# Mutating an antibody Fv against a DMP19 family protein

The target is a DNA mimic protein DMP19 C-terminal domain-containing protein from Bacteroidota, possibly a single domain of it.

Target sequence: MGIFDLFKKKIEPKIAEKQIVEKEPYEKIMEIDERLNKISDYGNNLSTLNTSQQVVLIIENLEREINNGGFNLFYSNSSGNHAHITVEYLKKIGADKTAELVEKANLEWPNNNVPKDRTERQAILKKIEHKADQVWEDCGQLFYKYEDDIPYLLMKFVNANRTDFE

Starting Fv, with heavy chain (HC) and light chain (LC) each numbered sequentially: VH: QVQLQESGPGLVKPSQTLSLTCTVSAYSIYDDGTWNWIRQHPGKGLEWIGYINELGSAYYNPSLKSRVTISRDTSKNQFSLKLSSVTAADTAVYYCARDDTLPHDSSWGQGTTLTVSS VL: DIQMTQSPSSLSASVGDRVTITCRASQNIGYWLAWYQQKPGKVPKPLIYSTLFLQSGVPSRFSGSGSGTDFTLTISSLQPEDVATYFCHQHGGKNNTFGAGTKLELK

Backbone model:
């Protein structure tokens, strides 16, 4: 089977399934994320969310920050409060390649410890970013390849846990 | 809502350094987000120049990186653009803007025209 | 570096027409794309963020769709005040990219 045949088979089922499911459920993920951010004070108060809701919120915060400013922005903003659990939640939805990228980026932090406190985290970030910058850039470039279909994986997760998103 | 206002000389001679300032009100430049400079050449599209983040780290368009510096003055709640060795090709409207992802914000100044002319 | 290819570069349409403007990214950017409207002589105004969500005060005739590399801005029924240049915008890590713009004119 040639590369063109593999690409065609791989694309056709996902595109057709994506078009049918994505017209409504893809927009549903984005609407869920918007709502979850409002009730959690944009991720500052996760106690208002159940675990399934936190999975969606935290993974979408990763996507948002990486696409808008790379790992530097991810760590600088409130998304960085949850840098380690982001790895766990990516694995939970089957986004293992992306989980590896985030884990590699986290390893640049002293003792593999990304502080949850934003003020402490930003102070350390300022000290280490020039050393970490190349690794974070490389991880960001790989993230943009989207080898994990995160929107699709999130939709599957929501569908498997529907009662948690009513 | 954040308000941004560009200020600068209006006219700069070739080979000089262009210097622009963005004054921010109703928001601190220590707050979340990126503080951007964007320009628009006459009759053309938008070109991102760079931003400075709340940590004071600056990032630049690779095509301009060798000539550009973005900095901030936190005591005045301002951020600034310097573009060295200007030519007529740097004539444009220059905008400052705040972008934030959460909650989403995309707020622009009114723009200031800068002309490079003998 | 991410390249944004916007098409068409210009377009003429009549009041009431459905208008579609496209933007293609050189690599997958998820759905983290914004649309801006710039009326003649005015500053660019944000219209849509995160592909789908209308900025406050934007009429419901505007909508966005797409994900990955292909994105669309749609005006369901063109109005005279929609004459403008439209730009897509993407943040790529530590770099930003605007599309070249689509100039929309009335017939």
């Amino acid at each position: 089977m040639g590369i063109f045949d593999l690409f065609k088979k791989k694309i056709e089922p996902k595109i057709a399934e994506k078009q049918i499911v994505e017209k409504e459920p893809y927009e549903k993920i984005m609407e869920i994320d918007e709502r979850l951010n409002k009730i959690s004070d944009y991720g500052n108060n996760l106690s208002t969310l159940n675990t399934s809701q936190q999975v969606v919120l935290i993974i979408e915060n990763l996507e948002r920050e990486i696409n808008n400013g790379g790992f530097n922005l991810f760590y600088s903003n409130s998304s960085g409060n949850h840098a380690h659990i982001t790895v766990e939640y990516l694995k939970k939805i089957g986004a293992d390649k992306t989980a590896e990228l985030v884990e590699k980026a986290n390893l640049e932090w002293p003792n593999n410890n990304v502080p949850k406190d934003r003020t402490e985290r930003q102070a350390i970030l300022k000290k280490i970013e020039h050393k970490a910058d190349q690794v974070w850039e490389d991880c960001g470039q790989l993230f943009y390849k989207y080898e994990d279909d995160i929107p699709y994986l999130l939709m599957k997760f929501v569908n498997a846990n529907r009662t948690d998103f009513e | 809502q954040v308000q941004l206002q560009e200020s600068g000389p209006g006219l700069v001679k070739p080979s000089q350094t262009l210097s622009l300032t963005c004054t921010v009100s109703a928001y601190s430049i220590y707050d979340d987000g990126t503080w951007n400079w964007i320009r628009q050449h006459p009759g053309k599209g938008l070109e991102w120049i760079g931003y400075i983040n709340e940590l004071g780290s600056a990032y630049y368009n690779p095509s301009l990186k060798s000539r550009v510096t973005i900095s901030r003055d936190t005591s005045k709640n301002q951020f600034s653009l310097k573009l060295s060795s200007v030519t007529a090709a740097d004539t444009a409207v220059y905008y400052c803007a705040r972008d934030d992802t959460l909650p989403h914000d995309s707020s622009w100044g009114q723009g200031t025209t800068l002309t490079v002319s003998s | 570096d991410i390249q944004m290819t916007q098409s068409p570069s210009s377009l003429s349409a009549s009041v009431g027409d459905r208008v579609t403007i496209t933007c293609r990214a050189s690599q997958n950017i998820g759905y983290w794309l914004a649309w801006y409207q710039q009326k003649p002589g005015k500053v660019p105004k944000p219209l849509i963020y995160s592909t789908l969500f209308l900025q406050s005060g934007v009429p419901s005739r505007f909508s966005g769709s797409g994900s990955g590399t292909d994105f669309t801005l749609t005006i369901s029924s063109l109005q005279p005040e929609d004459v403008a240049t439209y730009f897509c915008h993407q943040h790529g890590g530590k770099n930003n990219t605007f599309g070249a713009g689509t100039k929309l004119e009335l017939k």

All structures and binding outcomes here are computed predictions, not measurements.

## Step 1: HC Glu54Tyr + HC Leu102Asn

The predicted effect of HC Glu54Tyr + HC Leu102Asn on affinity is strongly detrimental. In the parent, meaning the best design so far, HC Glu54 in CDR-H2 hydrogen-bonds to target Ser76, and HC Leu102 in CDR-H3 rests against target Asn37, Tyr42 and Arg64. The variant cannot be placed reliably on the target. Either the bulky tyrosine or the loss of leucine's nonpolar surface could be responsible. Both mutations are discarded.

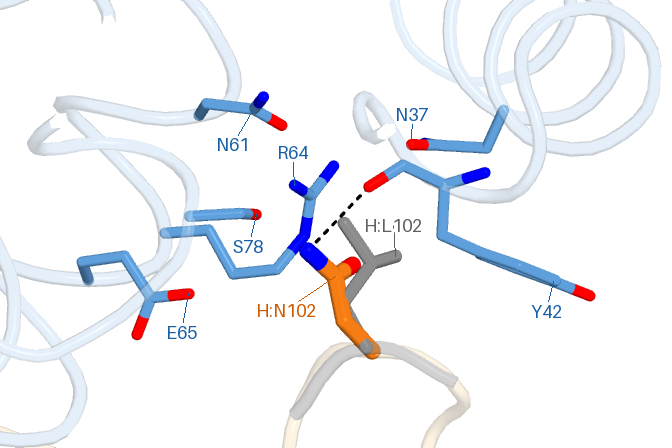
HC Leu102Asn is shown with target residues including Asn37, Tyr42 and Arg64, with the old side chain gray, the new one orange and the target's residues blue. These views use one predicted model apiece and draw its polar contacts as dashes; the text follows the consensus of the predictions, so the two can differ.

## Step 2: LC Tyr49Lys + LC Phe53Tyr

With LC Tyr49Lys + LC Phe53Tyr, predicted binding deteriorates sharply relative to the parent. Framework residue LC Tyr49 hydrogen-bonds to target Glu34, while LC Phe53 in CDR-L2 lies across Met30, Glu31 and Glu34 of the same helix. Lysine could in principle pair with a glutamate, but no dependable binding mode emerges. This helix may prefer the original aromatic pair, which is retained.

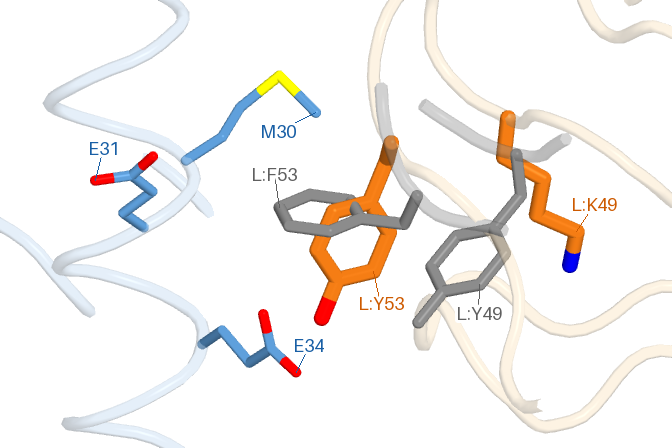
LC Tyr49Lys + LC Phe53Tyr is shown beside target Met30, Glu31 and Glu34.

## Step 3: HC Asp32Glu + LC Leu52Trp

Compared with the parent, HC Asp32Glu + LC Leu52Trp is computed to bind worse. The longer acid in CDR-H1 keeps the salt bridge to target Arg118 and touches Asn77, but sits near the like-charged Glu65. In CDR-L2, leucine contacts target Glu27 and Met30, whereas tryptophan contacts Glu24, Tyr26 and Glu27.

The whole Fv shifts, gaining some contacts but losing others, including that of LC Ser67 with target Tyr26. The larger side chains may not fit the original orientation. Neither is kept.

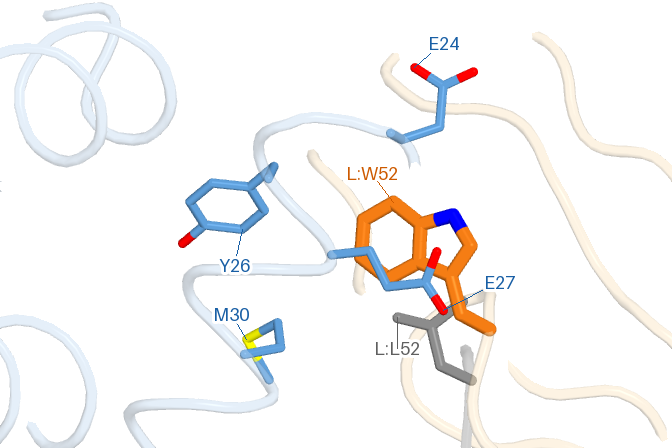
LC Leu52Trp is shown with target Glu24, Tyr26, Glu27 and Met30.

## Step 4: HC His104Gln

HC His104Gln is expected to have little effect on affinity. This CDR-H3 histidine has no consistent target contact, and glutamine only grazes target Arg64, suggesting a peripheral position. Elsewhere, HC Glu54 gains a hydrogen bond to target Gln122 and LC His91 loses one to target Asn68. The parent stands.

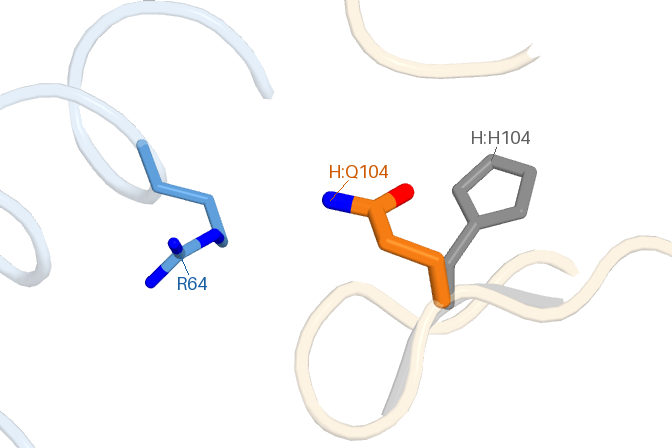
HC His104Gln is shown near target Arg64.

## Step 5: LC Tyr31Lys

With LC Tyr31Lys, predicted binding improves over the parent. The CDR-L1 tyrosine lies against target Tyr26 and Met30 and hydrogen-bonds to Glu60. Lysine keeps the Met30 contact and forms a salt bridge with Glu60, although it approaches the positive Arg64. LC Gly93 and LC Lys94 also gain backbone hydrogen bonds to target Asn67.

Lysine probably suits this site because its hydrocarbon stem can lie along methionine while its charged tip reaches the acid. This variant becomes the parent.

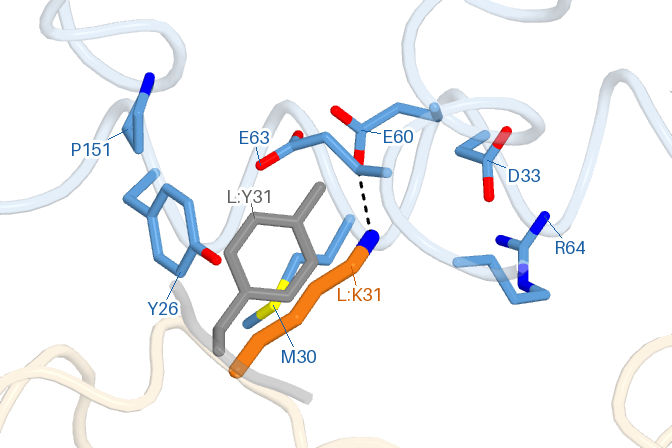
LC Tyr31Lys is shown among target residues including Tyr26, Met30, Glu60 and Arg64.

## Step 6: LC Trp32Phe + LC Gly92Ser

LC Trp32Phe + LC Gly92Ser is modelled as a weaker binder than the parent. In CDR-L1, phenylalanine touches the same target residues as tryptophan: Glu63, Arg64 and Asn67. In CDR-L3, serine turns a glancing contact with target Asn67 into a hydrogen bond.

Across the interface, however, HC Asp32 and HC Glu54 lose their salt bridges to target Arg118. A smaller ring might seat the Fv differently, but the local contacts do not explain the decline. Both mutations are dropped.

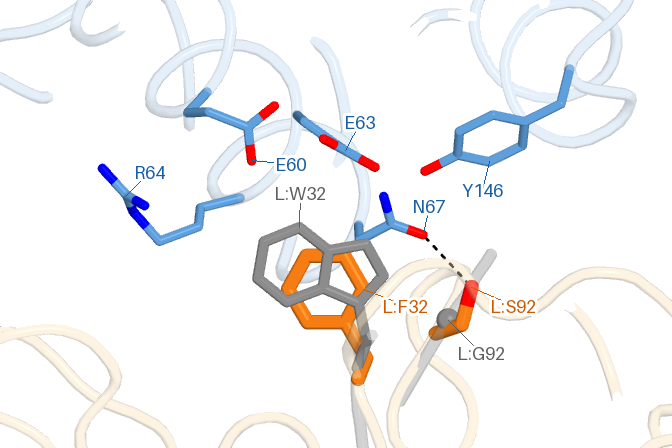
LC Trp32Phe + LC Gly92Ser is shown with target residues including Glu63, Arg64 and Asn67.

## Step 7: HC Ser57Tyr + LC Lys94Tyr

For HC Ser57Tyr + LC Lys94Tyr, the computed effect on affinity is severely detrimental. In the parent, HC Ser57 in CDR-H2 hydrogen-bonds to target Glu129. LC Lys94 in CDR-L3 bonds backbone to backbone with target Asn67, touches Gly69 and Tyr144, and pairs with Glu137. The variant has no trustworthy bound structure, so crowding by either ring is only a plausible explanation. The parent is retained.

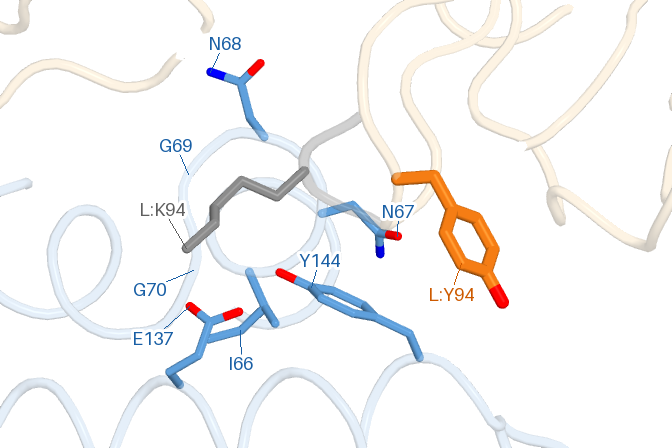
LC Lys94Tyr, laid onto the parent's pose, is shown with target residues including Asn67, Gly69, Glu137 and Tyr144.

## Step 8: HC Leu55Ser + LC Lys94Gly + LC Asn95Leu

With HC Leu55Ser + LC Lys94Gly + LC Asn95Leu, predicted binding improves greatly. In CDR-H2, HC Leu55 lies against target Ser76, Gln122 and Leu125. Serine keeps the Gln122 contact and bonds to Ser76 through its backbone. LC Gly94 gives up the salt bridge to target Glu137, but preserves the backbone bond to Asn67 and adds one to Tyr144. LC Leu95 merely brushes target Asn67, where asparagine had no stable contact.

CDR-H1 also engages further: HC Tyr30 meets target Asp41 and Tyr42, and the HC Asp31 backbone bonds to target Arg118. Smaller residues at HC 55 and LC 94 may let the loops settle closer, though no single mutation can be credited. All three enter the new parent.

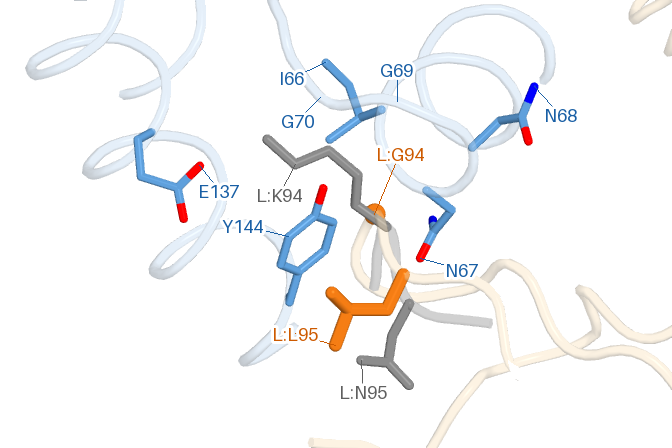
LC Lys94Gly + LC Asn95Leu is shown with target residues including Asn67, Glu137 and Tyr144.

## Step 9: HC Asp32Phe + HC Ser55Asp + LC Tyr49Phe

Against the parent, HC Asp32Phe + HC Ser55Asp + LC Tyr49Phe is computed to bind far worse, and its placement is uncertain. HC Asp32 now hydrogen-bonds to target Ser78 as well as pairing with Arg118, and a phenylalanine side chain can do neither. HC Asp55 introduces charge where serine meets target Ser76 and Gln122. LC Phe49 lacks the hydroxyl that bonds to target Glu34. Any of these could account for the result, and none is carried forward.

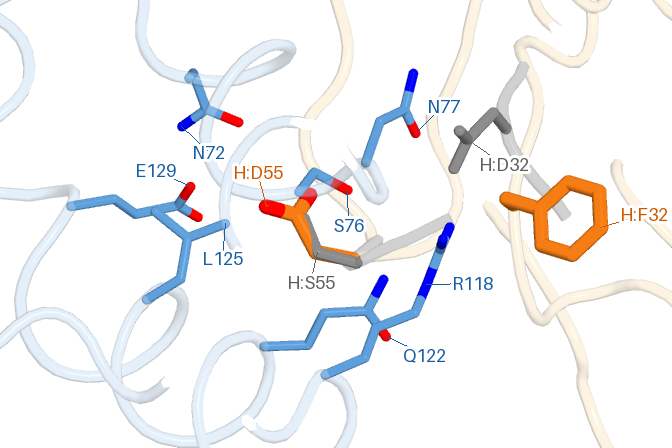
HC Asp32Phe + HC Ser55Asp, laid onto the parent's pose, is shown with target residues including Ser76, Asn77, Arg118 and Gln122.

## Step 10: LC Gly93Ser + LC Gly94Ile

The expected effect of LC Gly93Ser + LC Gly94Ile on affinity is strongly detrimental. Both CDR-L3 residues still bond to the backbone of target Asn67, with serine touching Tyr144 and isoleucine pressing on Gly69 and Gly70. Yet LC 93 loses its other bond to Asn67, and LC 94 loses its bond to Tyr144. A branched side chain may hinder close backbone approach, consistent with steps 7 and 8, although serine could contribute. The glycines stay.

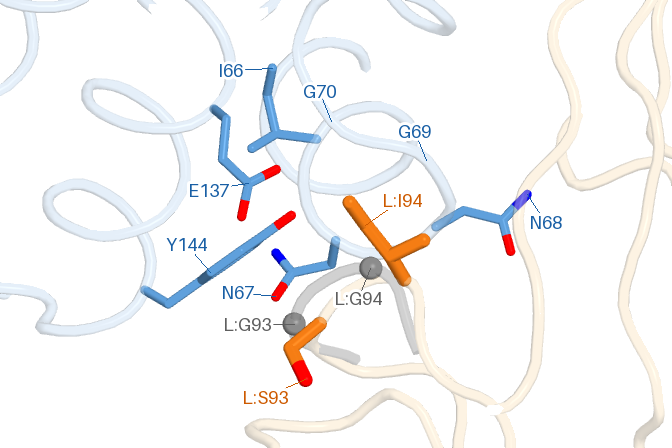
LC Gly93Ser + LC Gly94Ile is shown with target residues including Asn67, Gly69, Gly70 and Tyr144.

## Step 11: HC Ser57Gly + LC Leu95Phe

With HC Ser57Gly + LC Leu95Phe, predicted binding deteriorates. Glycine removes the hydroxyl that bonds to target Glu129, and phenylalanine loses leucine's faint contact with target Asn67. LC Gly93 also loses its bond to that asparagine's backbone. The cost may arise in either loop, and the parent is unchanged.

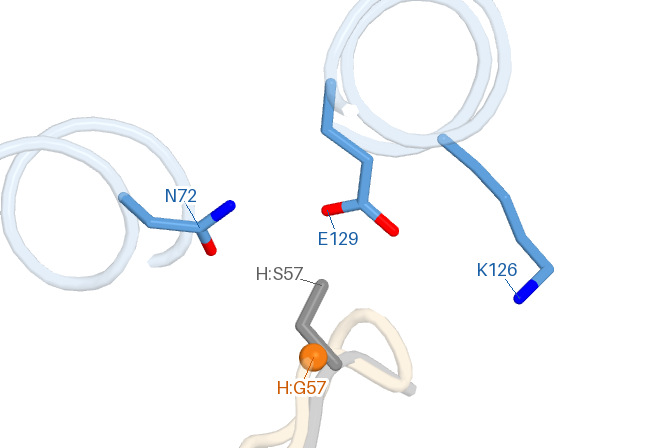
HC Ser57Gly is shown with target Asn72, Lys126 and Glu129.

## Step 12: HC Tyr30Phe + HC Ser57Lys + HC Pro103Lys

HC Tyr30Phe + HC Ser57Lys + HC Pro103Lys is modelled to bind less well than the parent. HC Phe30 leaves target Asp41 and Tyr42, making a backbone bond to Arg118 instead. HC Lys57 exchanges the hydrogen bond to target Glu129 for contact with Asn72 and a salt bridge to Asp133. In CDR-H3, lysine touches target Tyr42 as proline does.

Nearby, HC Ser55 and HC Gly56 lose contact with target Gln122 and Lys126, respectively. The new salt bridge apparently fails to offset the losses, and the variant is set aside.

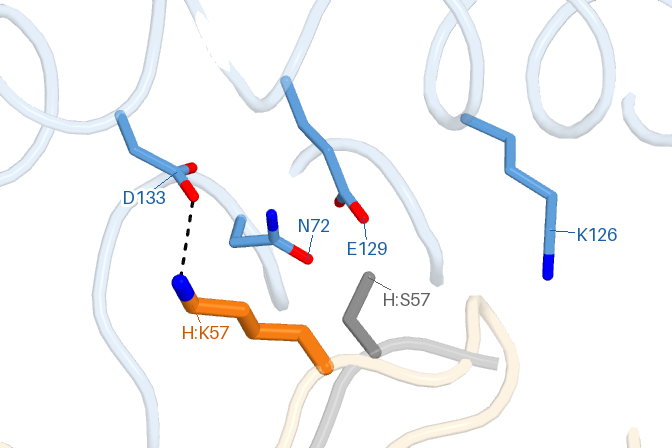
HC Ser57Lys is shown with target Asn72, Lys126, Glu129 and Asp133.

## Step 13: HC Tyr59Ser + LC Gly30Gln

The predicted effect of HC Tyr59Ser + LC Gly30Gln on affinity is beneficial. In CDR-H2, tyrosine touches and hydrogen-bonds to target Asn72, whereas serine makes no lasting contact. In CDR-L1, glycine has no steady partner, but glutamine lies against target Tyr26 and Tyr146 and bonds to Tyr26 through its backbone. The added aromatic contact is a plausible source of the gain, though the mutations are not tested separately. Both pass into the new parent.

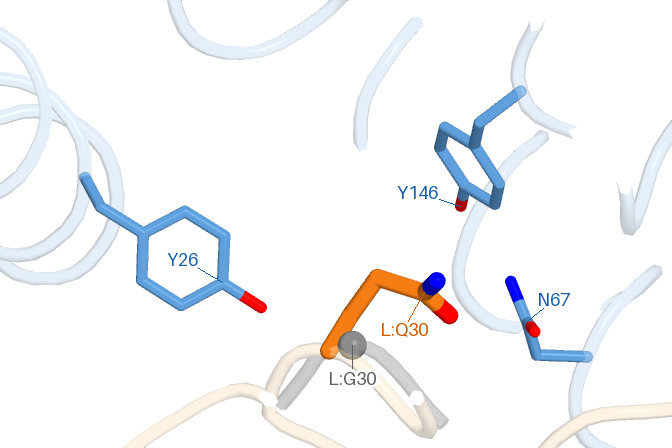
LC Gly30Gln is shown with target Tyr26, Asn67 and Tyr146.

## Step 14: HC Glu54Asn + LC Gly93Arg

With HC Glu54Asn + LC Gly93Arg, predicted binding remains essentially unchanged. HC Glu54 by now only skims the target, while asparagine hydrogen-bonds to target Ser76 and Asn77. LC Arg93 preserves the backbone bonds to target Asn67 and also engages Tyr144, so this position can accommodate a long side chain. However, HC Tyr30 loses target Asp41 and Tyr42, which may cancel the gains. The parent is kept.

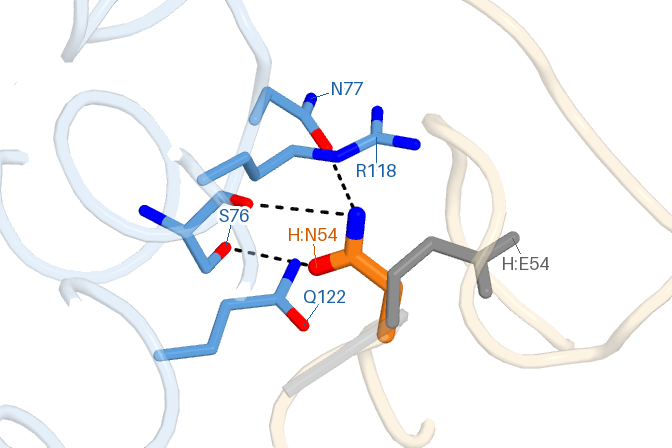
HC Glu54Asn is shown with target Ser76, Asn77, Arg118 and Gln122.

## Step 15: LC Gly92Ser

LC Gly92Ser is computed to bind about as well as the parent. Serine again hydrogen-bonds to target Asn67, which glycine hardly reaches, while LC His91 loses its bond to target Asn68. This neutral result points to LC Trp32Phe as the likelier liability in step 6, although the parent differs. The serine is not adopted.

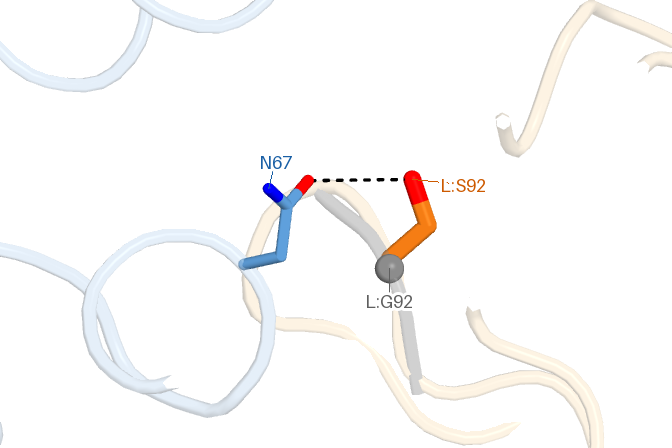
LC Gly92Ser is shown beside target Asn67.

## The resulting design

The best design is that of step 13, predicted to bind far better than the starting Fv and with a confidently modelled interface. It carries HC Leu55Ser + HC Tyr59Ser + LC Gly30Gln + LC Tyr31Lys + LC Lys94Gly + LC Asn95Leu.

Final sequence: VH: QVQLQESGPGLVKPSQTLSLTCTVSAYSIYDDGTWNWIRQHPGKGLEWIGYINESGSASYNPSLKSRVTISRDTSKNQFSLKLSSVTAADTAVYYCARDDTLPHDSSWGQGTTLTVSS VL: DIQMTQSPSSLSASVGDRVTITCRASQNIQKWLAWYQQKPGKVPKPLIYSTLFLQSGVPSRFSGSGSGTDFTLTISSLQPEDVATYFCHQHGGGLNTFGAGTKLELK

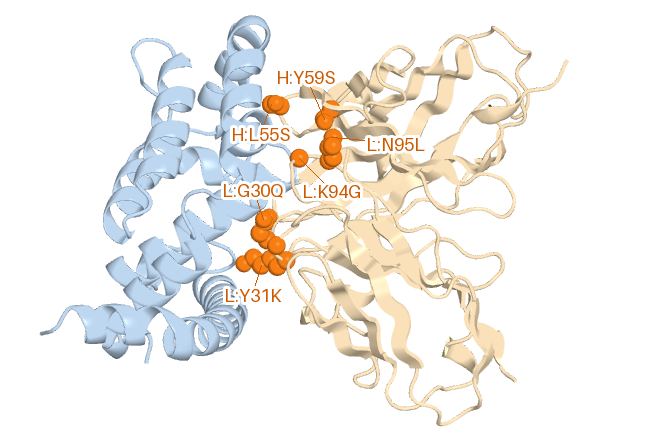
The final complex is shown with the target pale blue, the binder pale orange and side chains that differ from the start as orange spheres.

## What this target wants from a binder

On the light chain, the predictions favor a positive residue at LC 31 facing target Glu60, the only gain traced to a single mutation. They also favor LC Gln30 against target Tyr26 and Tyr146, LC Trp32 over Glu63, Arg64 and Asn67, and the aromatic LC Tyr49 and LC Phe53 at Glu34. CDR-L3 grips target Asn67 through its backbone, with glycine preferred at LC 94.

On the heavy chain, they favor HC Tyr30 at target Asp41 and Tyr42, a short acid at HC 32 for Arg118 and Ser78, and small, neutral polar residues at HC 55 and HC 57 for Ser76 and Glu129. Nonpolar HC Leu102 and HC Pro103 cover target Tyr42. Most of these preferences are inferred from combined mutations.

The predictions argue against bulk at HC 57, LC 52 and LC 94, and against removing the polar groups that meet target Glu34, Asp41, Arg118 and Glu129. An added hydrogen bond or salt bridge appears to offer little when established contacts are lost in exchange.